# Mutating a minibinder against a DUF5333 protein

The target was a DUF5333 domain-containing protein from Rhodobacterales.

Target sequence: MTSTLMTSARMSLAALLLGAPAYATTLADDAVVFDSMVQSVVVTEVVGGCPAISVNQRRMNRLTKKMMKQISRSGYSTGQIMLLRDEAYLARIAVAADEFYRANGVVEKNESALCALGKSEIAGRTPIGKLLQE

Starting binder: MTPEEADEKVKELHKKIDKSKLSEEMKELLKELIDEVAEELKKHGSKSSNRFFRALSLQIHGIPFQ

Predicted structure:
């Protein structure tokens, strides 16, 4: 039967050969990169708004190294990496950061709220808290 | 952030990247990314672009110095 080809076999075979259409792995869908950037946004804003809290530079270096290793290992093209400056992608990061603040009771990002958030994260040894220090 | 402030920050970040232990390919990629994000920030001034640029700057300062 020649063609297995004739029908669904064509589409199924193509999907199997390409291996990835259902797993369309782009930088925009990379959770390691996305989570790193969300965490970095929150860390940046907490330390910018709370004088008592600073970056744990050693842990931040590890986060950065993890992200760069993920990008290198995944083989993303230059075009895929340039999606990081795309406004739609940046908005997704901003939404995730703002959802994080809401989930932690931060309504207004003033000094009092950011300091309380940062101290709670440090005490809880959360992923973000590990990136901060008093 | 004014366009002039963004341009100065970009220059600082380029120097940091150039002194890093990253491969030449990754250095060029990051410099291109910074340039494009800074252009987006200067063009639109969006809150999202500003937040991303500051976060990216923080991560670049974490890259090991050569």
């Amino acid at each position: 039967m020649t063609s297995t080809l004739m029908t669904s076999a064509r589409m199924s075979l193509a999907a199997l050969l390409l291996g990835a259409p259902a797993y369309a792995t782009t930088l925009a869908d990379d959770a390691v990169v996305f989570d790193s950037m969300v965490q970095s946004v929150v860390v940046t804003e907490v330390v910018g708004g709370c004088p008592a809290i600073s970056v744990n530079q050693r842990r931040m270096n590890r986060l950065t190294k993890k992200m760069m290793k993920q990008i290198s290992r995944s083989g993303y093209s230059t075009g895929q990496i340039m999606l990081l400056r795309d406004e739609a992608y940046l908005a997704r990061i901003a939404v995730a950061a703002d959802e994080f603040y809401r989930a932690n009771g931060v309504v207004e990002k003033n000094e009092s709220a950011l300091c309380a958030l940062g101290k709670s994260e440090i005490a809880g040894r959360t992923p973000i808290g590990k990136l901060l220090q008093e | 952030m004014t366009p002039e402030e963004a341009d100065e920050k970009v220059k600082e970040l380029h120097k940091k990247i150039d002194k890093s232990k990253l491969s030449e390919e990754m250095k060029e990629l990051l410099k291109e990314l910074i340039d494009e994000v800074a252009e987006e920030l200067k063009k639109h001034g969006s809150k999202s672009s500003n937040r991303f640029f500051r976060a990216l700057s923080l991560q670049i300062h974490g890259i090991p110095f050569q």

All structures here were modeled, so read every effect on binding as a prediction rather than a measurement.

## The target-facing side of helix 3

Predicted affinity after L22Y, E36R and Q59R stood below that of the starting binder. Arg36 replaced a salt bridge to target Arg85 with a like-charge pairing, a plausible cost. Arg59 hydrogen-bonded to target Ser36 and Thr64 but brought charge among Met60, Leu63 and Met67. Tyr22 simply kept leucine's contact with target Met68.

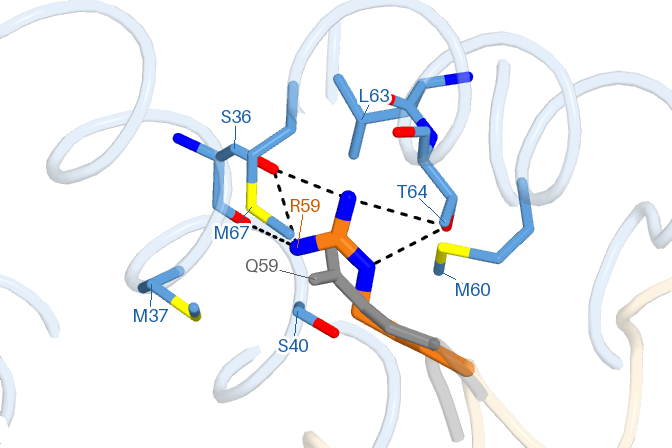
Q59R near target Ser36, Met60 and Thr64, with the old side chain gray, the new one orange and target residues blue. Here and below, any dashes link polar atoms that lie close in one sampled model; some don't hold up in repeat predictions, and the text doesn't count them.

The binder bearing R51N and L58H badly underperformed the starting design in the prediction, and no reliable complex emerged. Arg51 had formed salt bridges to target Glu45 and Asp98, while Leu58 had rested on target Val43, Thr44, Val55 and Met60. A neutral amide and a polar ring presumably suited those jobs poorly.

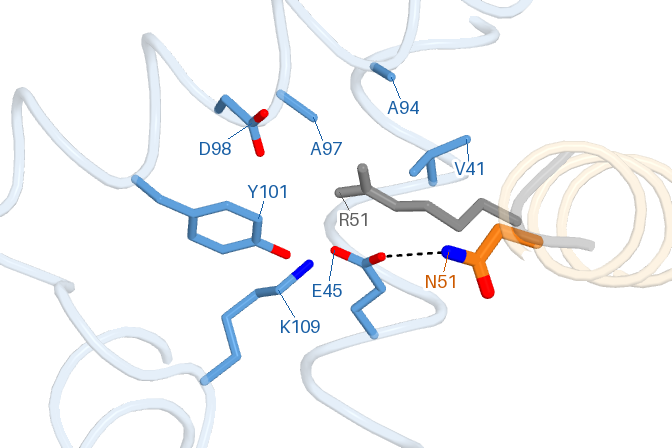
R51N with target Glu45, Asp98 and Lys109.

Model output for S49A, Q59L and F65Y showed improved binding, making this mutant the current lead. Leu59 gave up glutamine's hydrogen bond to target Ser40 but added contacts with Met37, Met60 and Leu63. Matching that greasy patch was the likeliest benefit, since Ala49 only grazed the target and Tyr65 made no lasting contact.

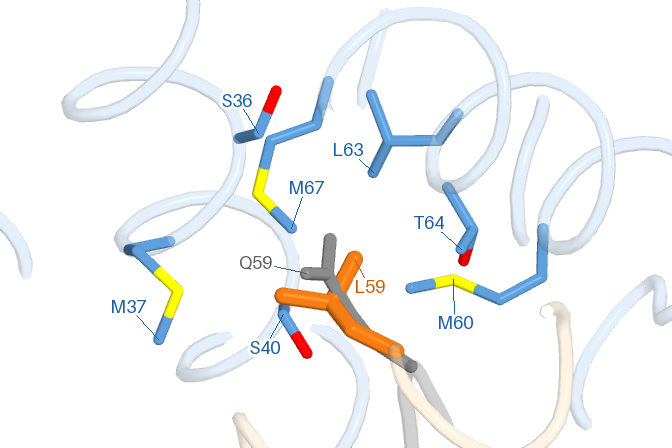
Q59L among target Met37, Ser40, Met60 and Leu63.

The computed binding verdict for E25W, M26I and L58F was much worse than for the current lead. Trp25 reached target Ile81, but Ile26 lost methionine's packing against Met68 and Ile81. Phe58 traded target Val43 and Val55 for Thr44, suggesting that a flat ring fitted differently from leucine.

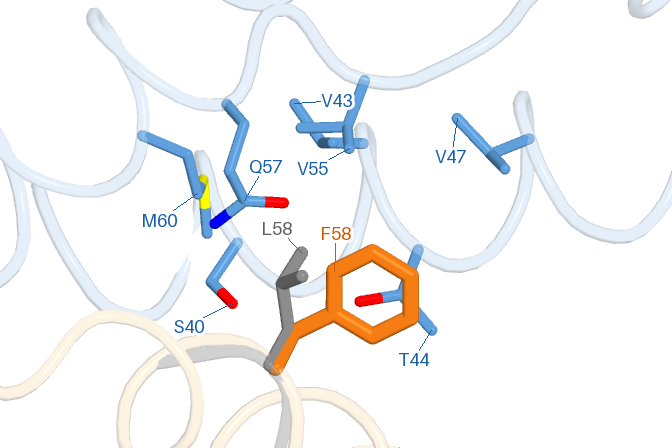
L58F beside target Val43, Thr44, Val55 and Met60.

If I had to sum up the prediction for R51K, A55L, L58R and L59F, it'd be "far worse". With no trustworthy pose, I could only infer why. Arg58 put charge where leucine had met hydrophobic side chains, and Leu55 and Phe59 may have crowded the helix carrying target Ser40.

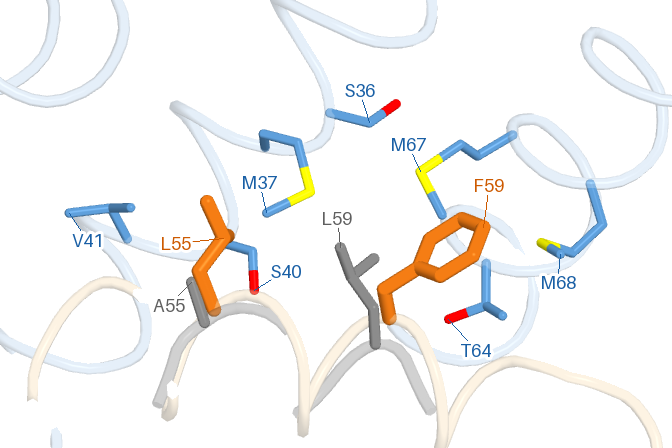
L59F and A55L near target Ser40 and Met67, with the mutant overlaid on the earlier design's pose.

When L29I and A55G were applied, predicted binding went up, and both joined the current lead. Ile29 kept target Thr78 and Ile81 but let go of Met82. Gly55 shed alanine's packing on target Ser40 and Val41 while retaining the backbone hydrogen bond to Ser40. Binder Phe52 picked up target Ile93 and binder Leu56 picked up Met37, so losing the methyl may have let helix 3 settle closer.

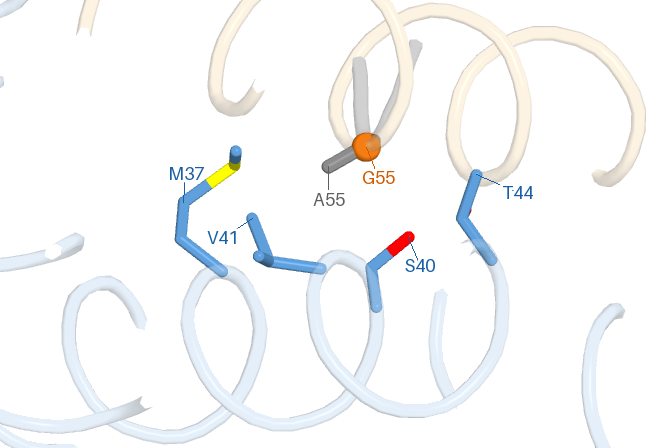
A55G opposite target Ser40 and Val41.

## Helix 2 and the far end of helix 3

Modeled affinity after E32W, L33D and L58M stood far below the current lead's. Leu33 had lain against target Met82, Leu84 and Arg85; aspartate kept only Leu84 and placed a charge on a largely nonpolar surface. Met58 swapped target Val43 for Thr44, while Trp32 merely preserved the contact with Met82.

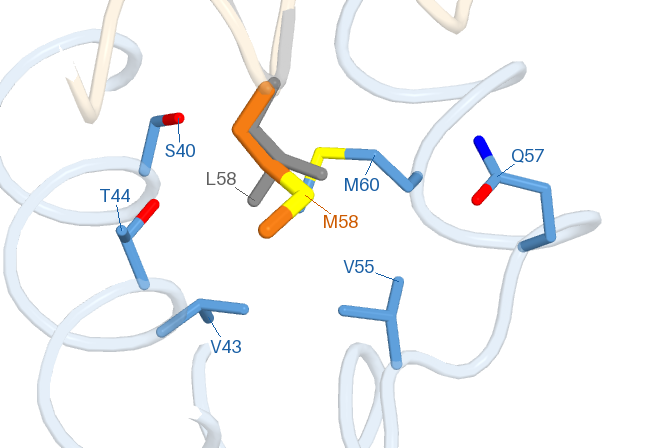
L58M near target Val43, Thr44 and Met60.

The mutant bearing E36K and L56S was predicted to underperform the current lead. Lys36 still touched target Arg85 but could not form the salt bridge, echoing the earlier arginine. Ser56 largely lost leucine's hold on target Met37. A new hydrogen bond from binder Ser46 to target Glu87 apparently did not compensate.

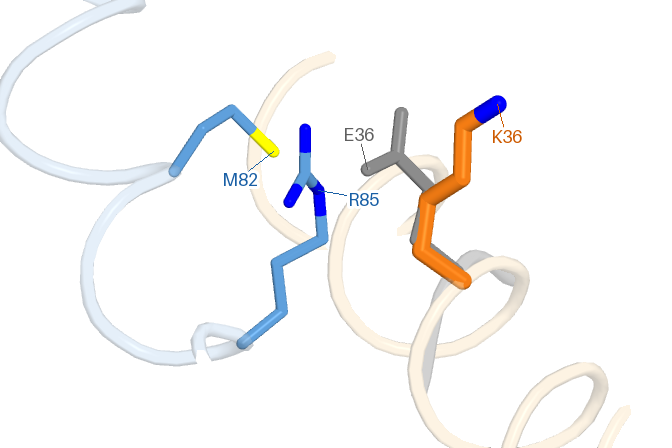
E36K beside target Met82 and Arg85.

For E32N and G62K, the model reported impaired binding. Asn32 still met target Met82. Where Gly62 had only brushed the surface, lysine hydrogen-bonded to target Gln57 and lay against Met60, Asn61 and Thr64. The contacts did not explain the decline.

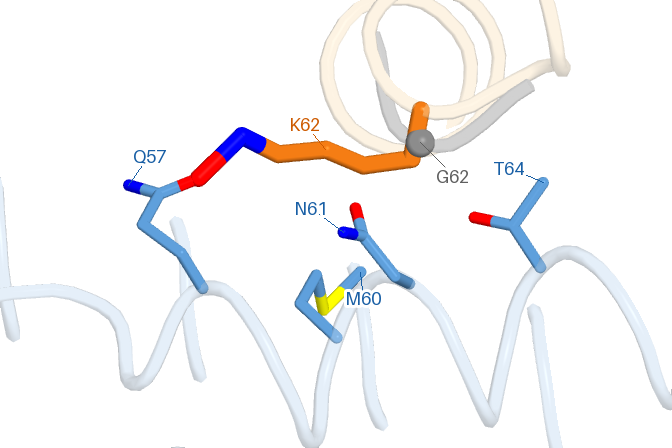
G62K with target Gln57, Met60, Asn61 and Thr64.

## The acidic and hydrophobic patches under helix 3

With L30F, R51K and L58F, the predicted verdict was sharply worsened binding. Lys51 kept the salt bridge to target Glu45 but lost Asp98, suggesting that spanning them took arginine's broad guanidinium group. Phe58 lost target Met60, although Phe30 gained packing on Met68.

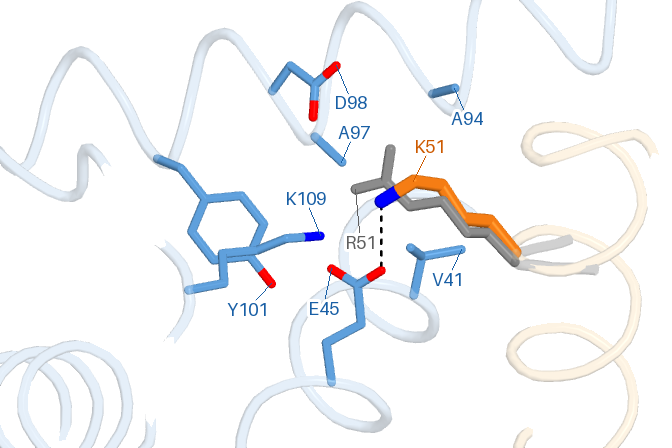
R51K with target Glu45, Ala94 and Asp98.

I'd sum up the modeled effect of A49M and L58I as "much worse". Met49 made fuller contact with target Leu90 than alanine had. Ile58, however, left target Val43, Val55 and Met60 for Ser40. Isoleucine branches closer to the backbone than leucine, so shape probably mattered here as well as hydrophobicity.

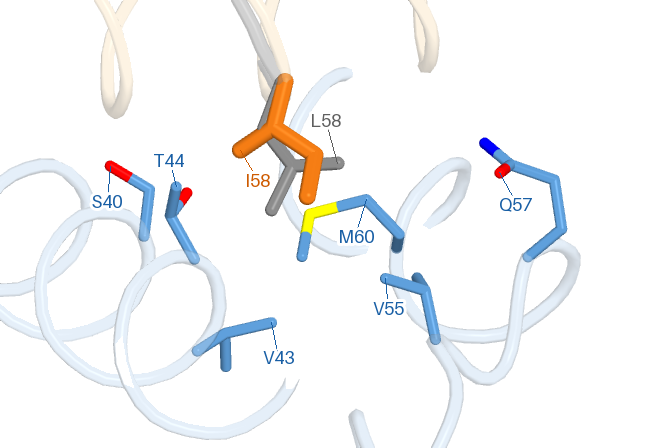
L58I near target Ser40, Val43, Val55 and Met60.

Once E40P, R51E and L59F were applied, computed binding fell steeply. Glu51 paired with target Lys109 but forfeited the salt bridges to Glu45 and Asp98. Phe59 lost target Met37. Pro40 removed a like-charge pairing with target Glu87, but proline could also have distorted helix 2.

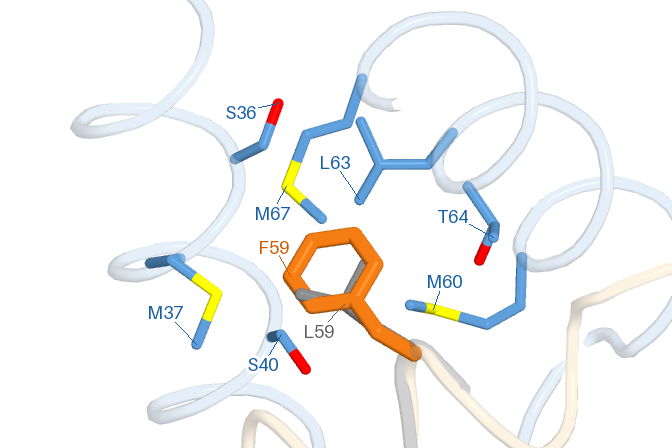
L59F among target Met37, Met60, Leu63 and Met67.

Expected affinity after M26P, R51V, F52L and G55A lay far below the current lead's. Val51 touched target Val41 but made no salt bridges. Leu52 kept target Leu90 and reached Arg85, yet lost phenylalanine's contacts with Met37, Leu84, Tyr89 and Ile93. Pro26 lost target Ile81, and Ala55 regained its packing on Ser40 and Val41. Blame could not be pinned on any one mutation.

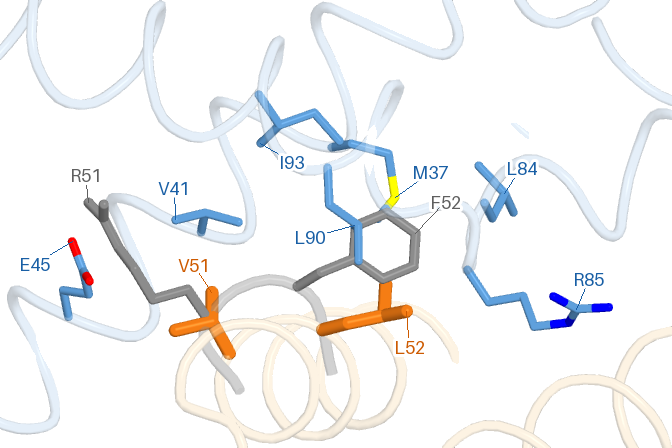
F52L and R51V with target Met37, Glu45, Leu84 and Leu90.

## Around target Leu84 and Arg85

The binder bearing V10A, L33I, E36D and F52Y outperformed the current lead in the model and replaced it. Tyr52 retained phenylalanine's packing and added a hydrogen bond to the backbone of target Leu84. Ile33 added target Ile81, Asp36 kept the salt bridge to Arg85, and Ala10 stayed off the interface. Binder Glu25 also gained a hydrogen bond to target Thr78. Any of the new contacts could have contributed.

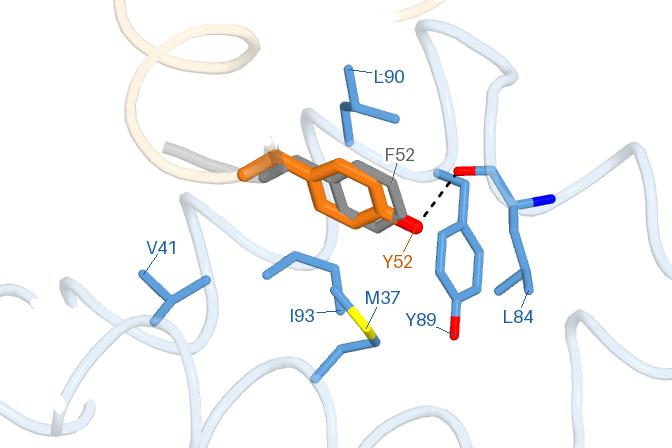
F52Y among target Met37, Leu84, Tyr89 and Ile93.

Model output for E8K, E32Q and E40R showed essentially unaltered binding, so the current lead stayed. Lys8 made no stable target contact, and Gln32 touched target Met82 as glutamate had. Arg40 removed the like-charge pairing with target Glu87 and hydrogen-bonded to the backbone of Arg85. That looked helpful, but this combination brought no net gain.

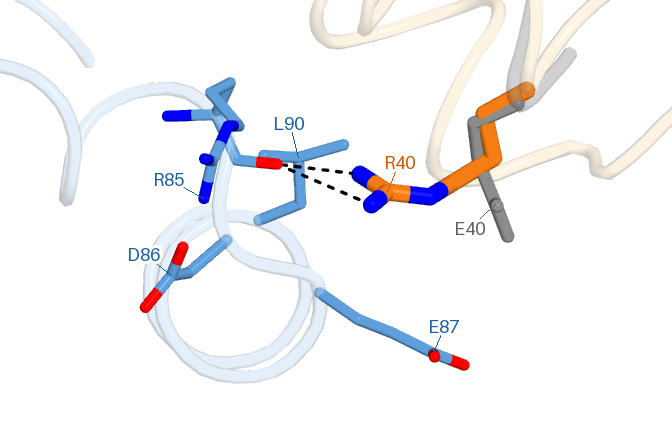
E40R beside target Arg85 and Glu87.

On E25K, I29Y and Y52V, the computed verdict was greatly worsened binding. Val52 kept target Leu90 and Ile93 but lost Met37, Tyr89 and Leu84, including the hydrogen bond; it was probably too small for the site. Lys25 lost the bond to target Thr78. Tyr29 reached target Ile71 and Tyr76, while binder Ile33 and Val37 came away from target Arg85, hinting that helix 2 had shifted.

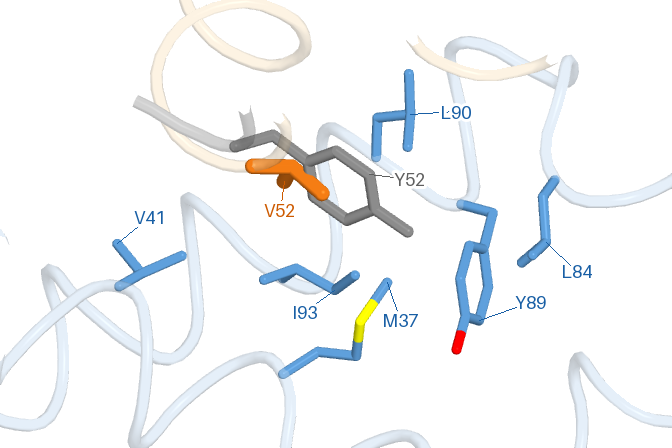
Y52V with target Met37, Leu84, Leu90 and Ile93.

If I had to sum up the forecast for V37A, S48I and R51N, it'd be "far weaker". Asn51 hydrogen-bonded to target Glu45, but the salt bridges were gone. Ala37 no longer reached target Arg85, and binder Tyr52 lost its packing on target Leu84 and Tyr89. Ile48 gained target Ala94, apparently too little in return.

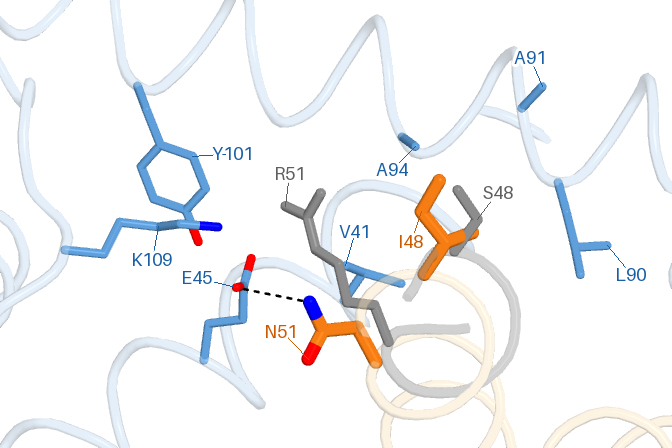
R51N and S48I near target Glu45, Leu90 and Ala94.

## The complete interface

The best design overall carried V10A, L29I, L33I, E36D, S49A, F52Y, A55G, Q59L and F65Y. It was predicted to bind far better than the start, with a confidently modeled interface.

Final binder: MTPEEADEKAKELHKKIDKSKLSEEMKEILKEIIDDVAEELKKHGSKSANRYFRGLSLLIHGIPYQ

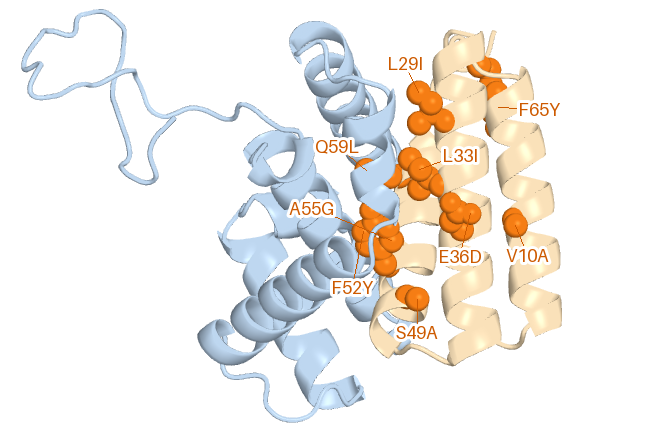
The final complex, with the target pale blue, the binder pale orange and side chains changed from the start as orange spheres.

Mutations always came in groups, so these preferences are inferences. On helix 3, the predictions favored Arg51 for target Glu45 and Asp98, and Leu58 for target Val43, Val55 and Met60. Every mutant replacing either fared far worse, even with conservative substitutions. They also favored an aromatic at binder position 52, with tyrosine reaching the backbone of target Leu84, glycine at 55 against target Ser40, and leucines at 56 and 59 around target Met37.

On helix 2, they favored aliphatic side chains at 29 and 33 along target Thr78 to Arg85, and an acid at 36, with Val37 beside it, facing target Arg85.

The predictions argued against positive charge at binder position 36, charge at the hydrophobic positions 33, 58 and 59, smaller side chains at 52, added bulk at 55, and prolines in helix 2.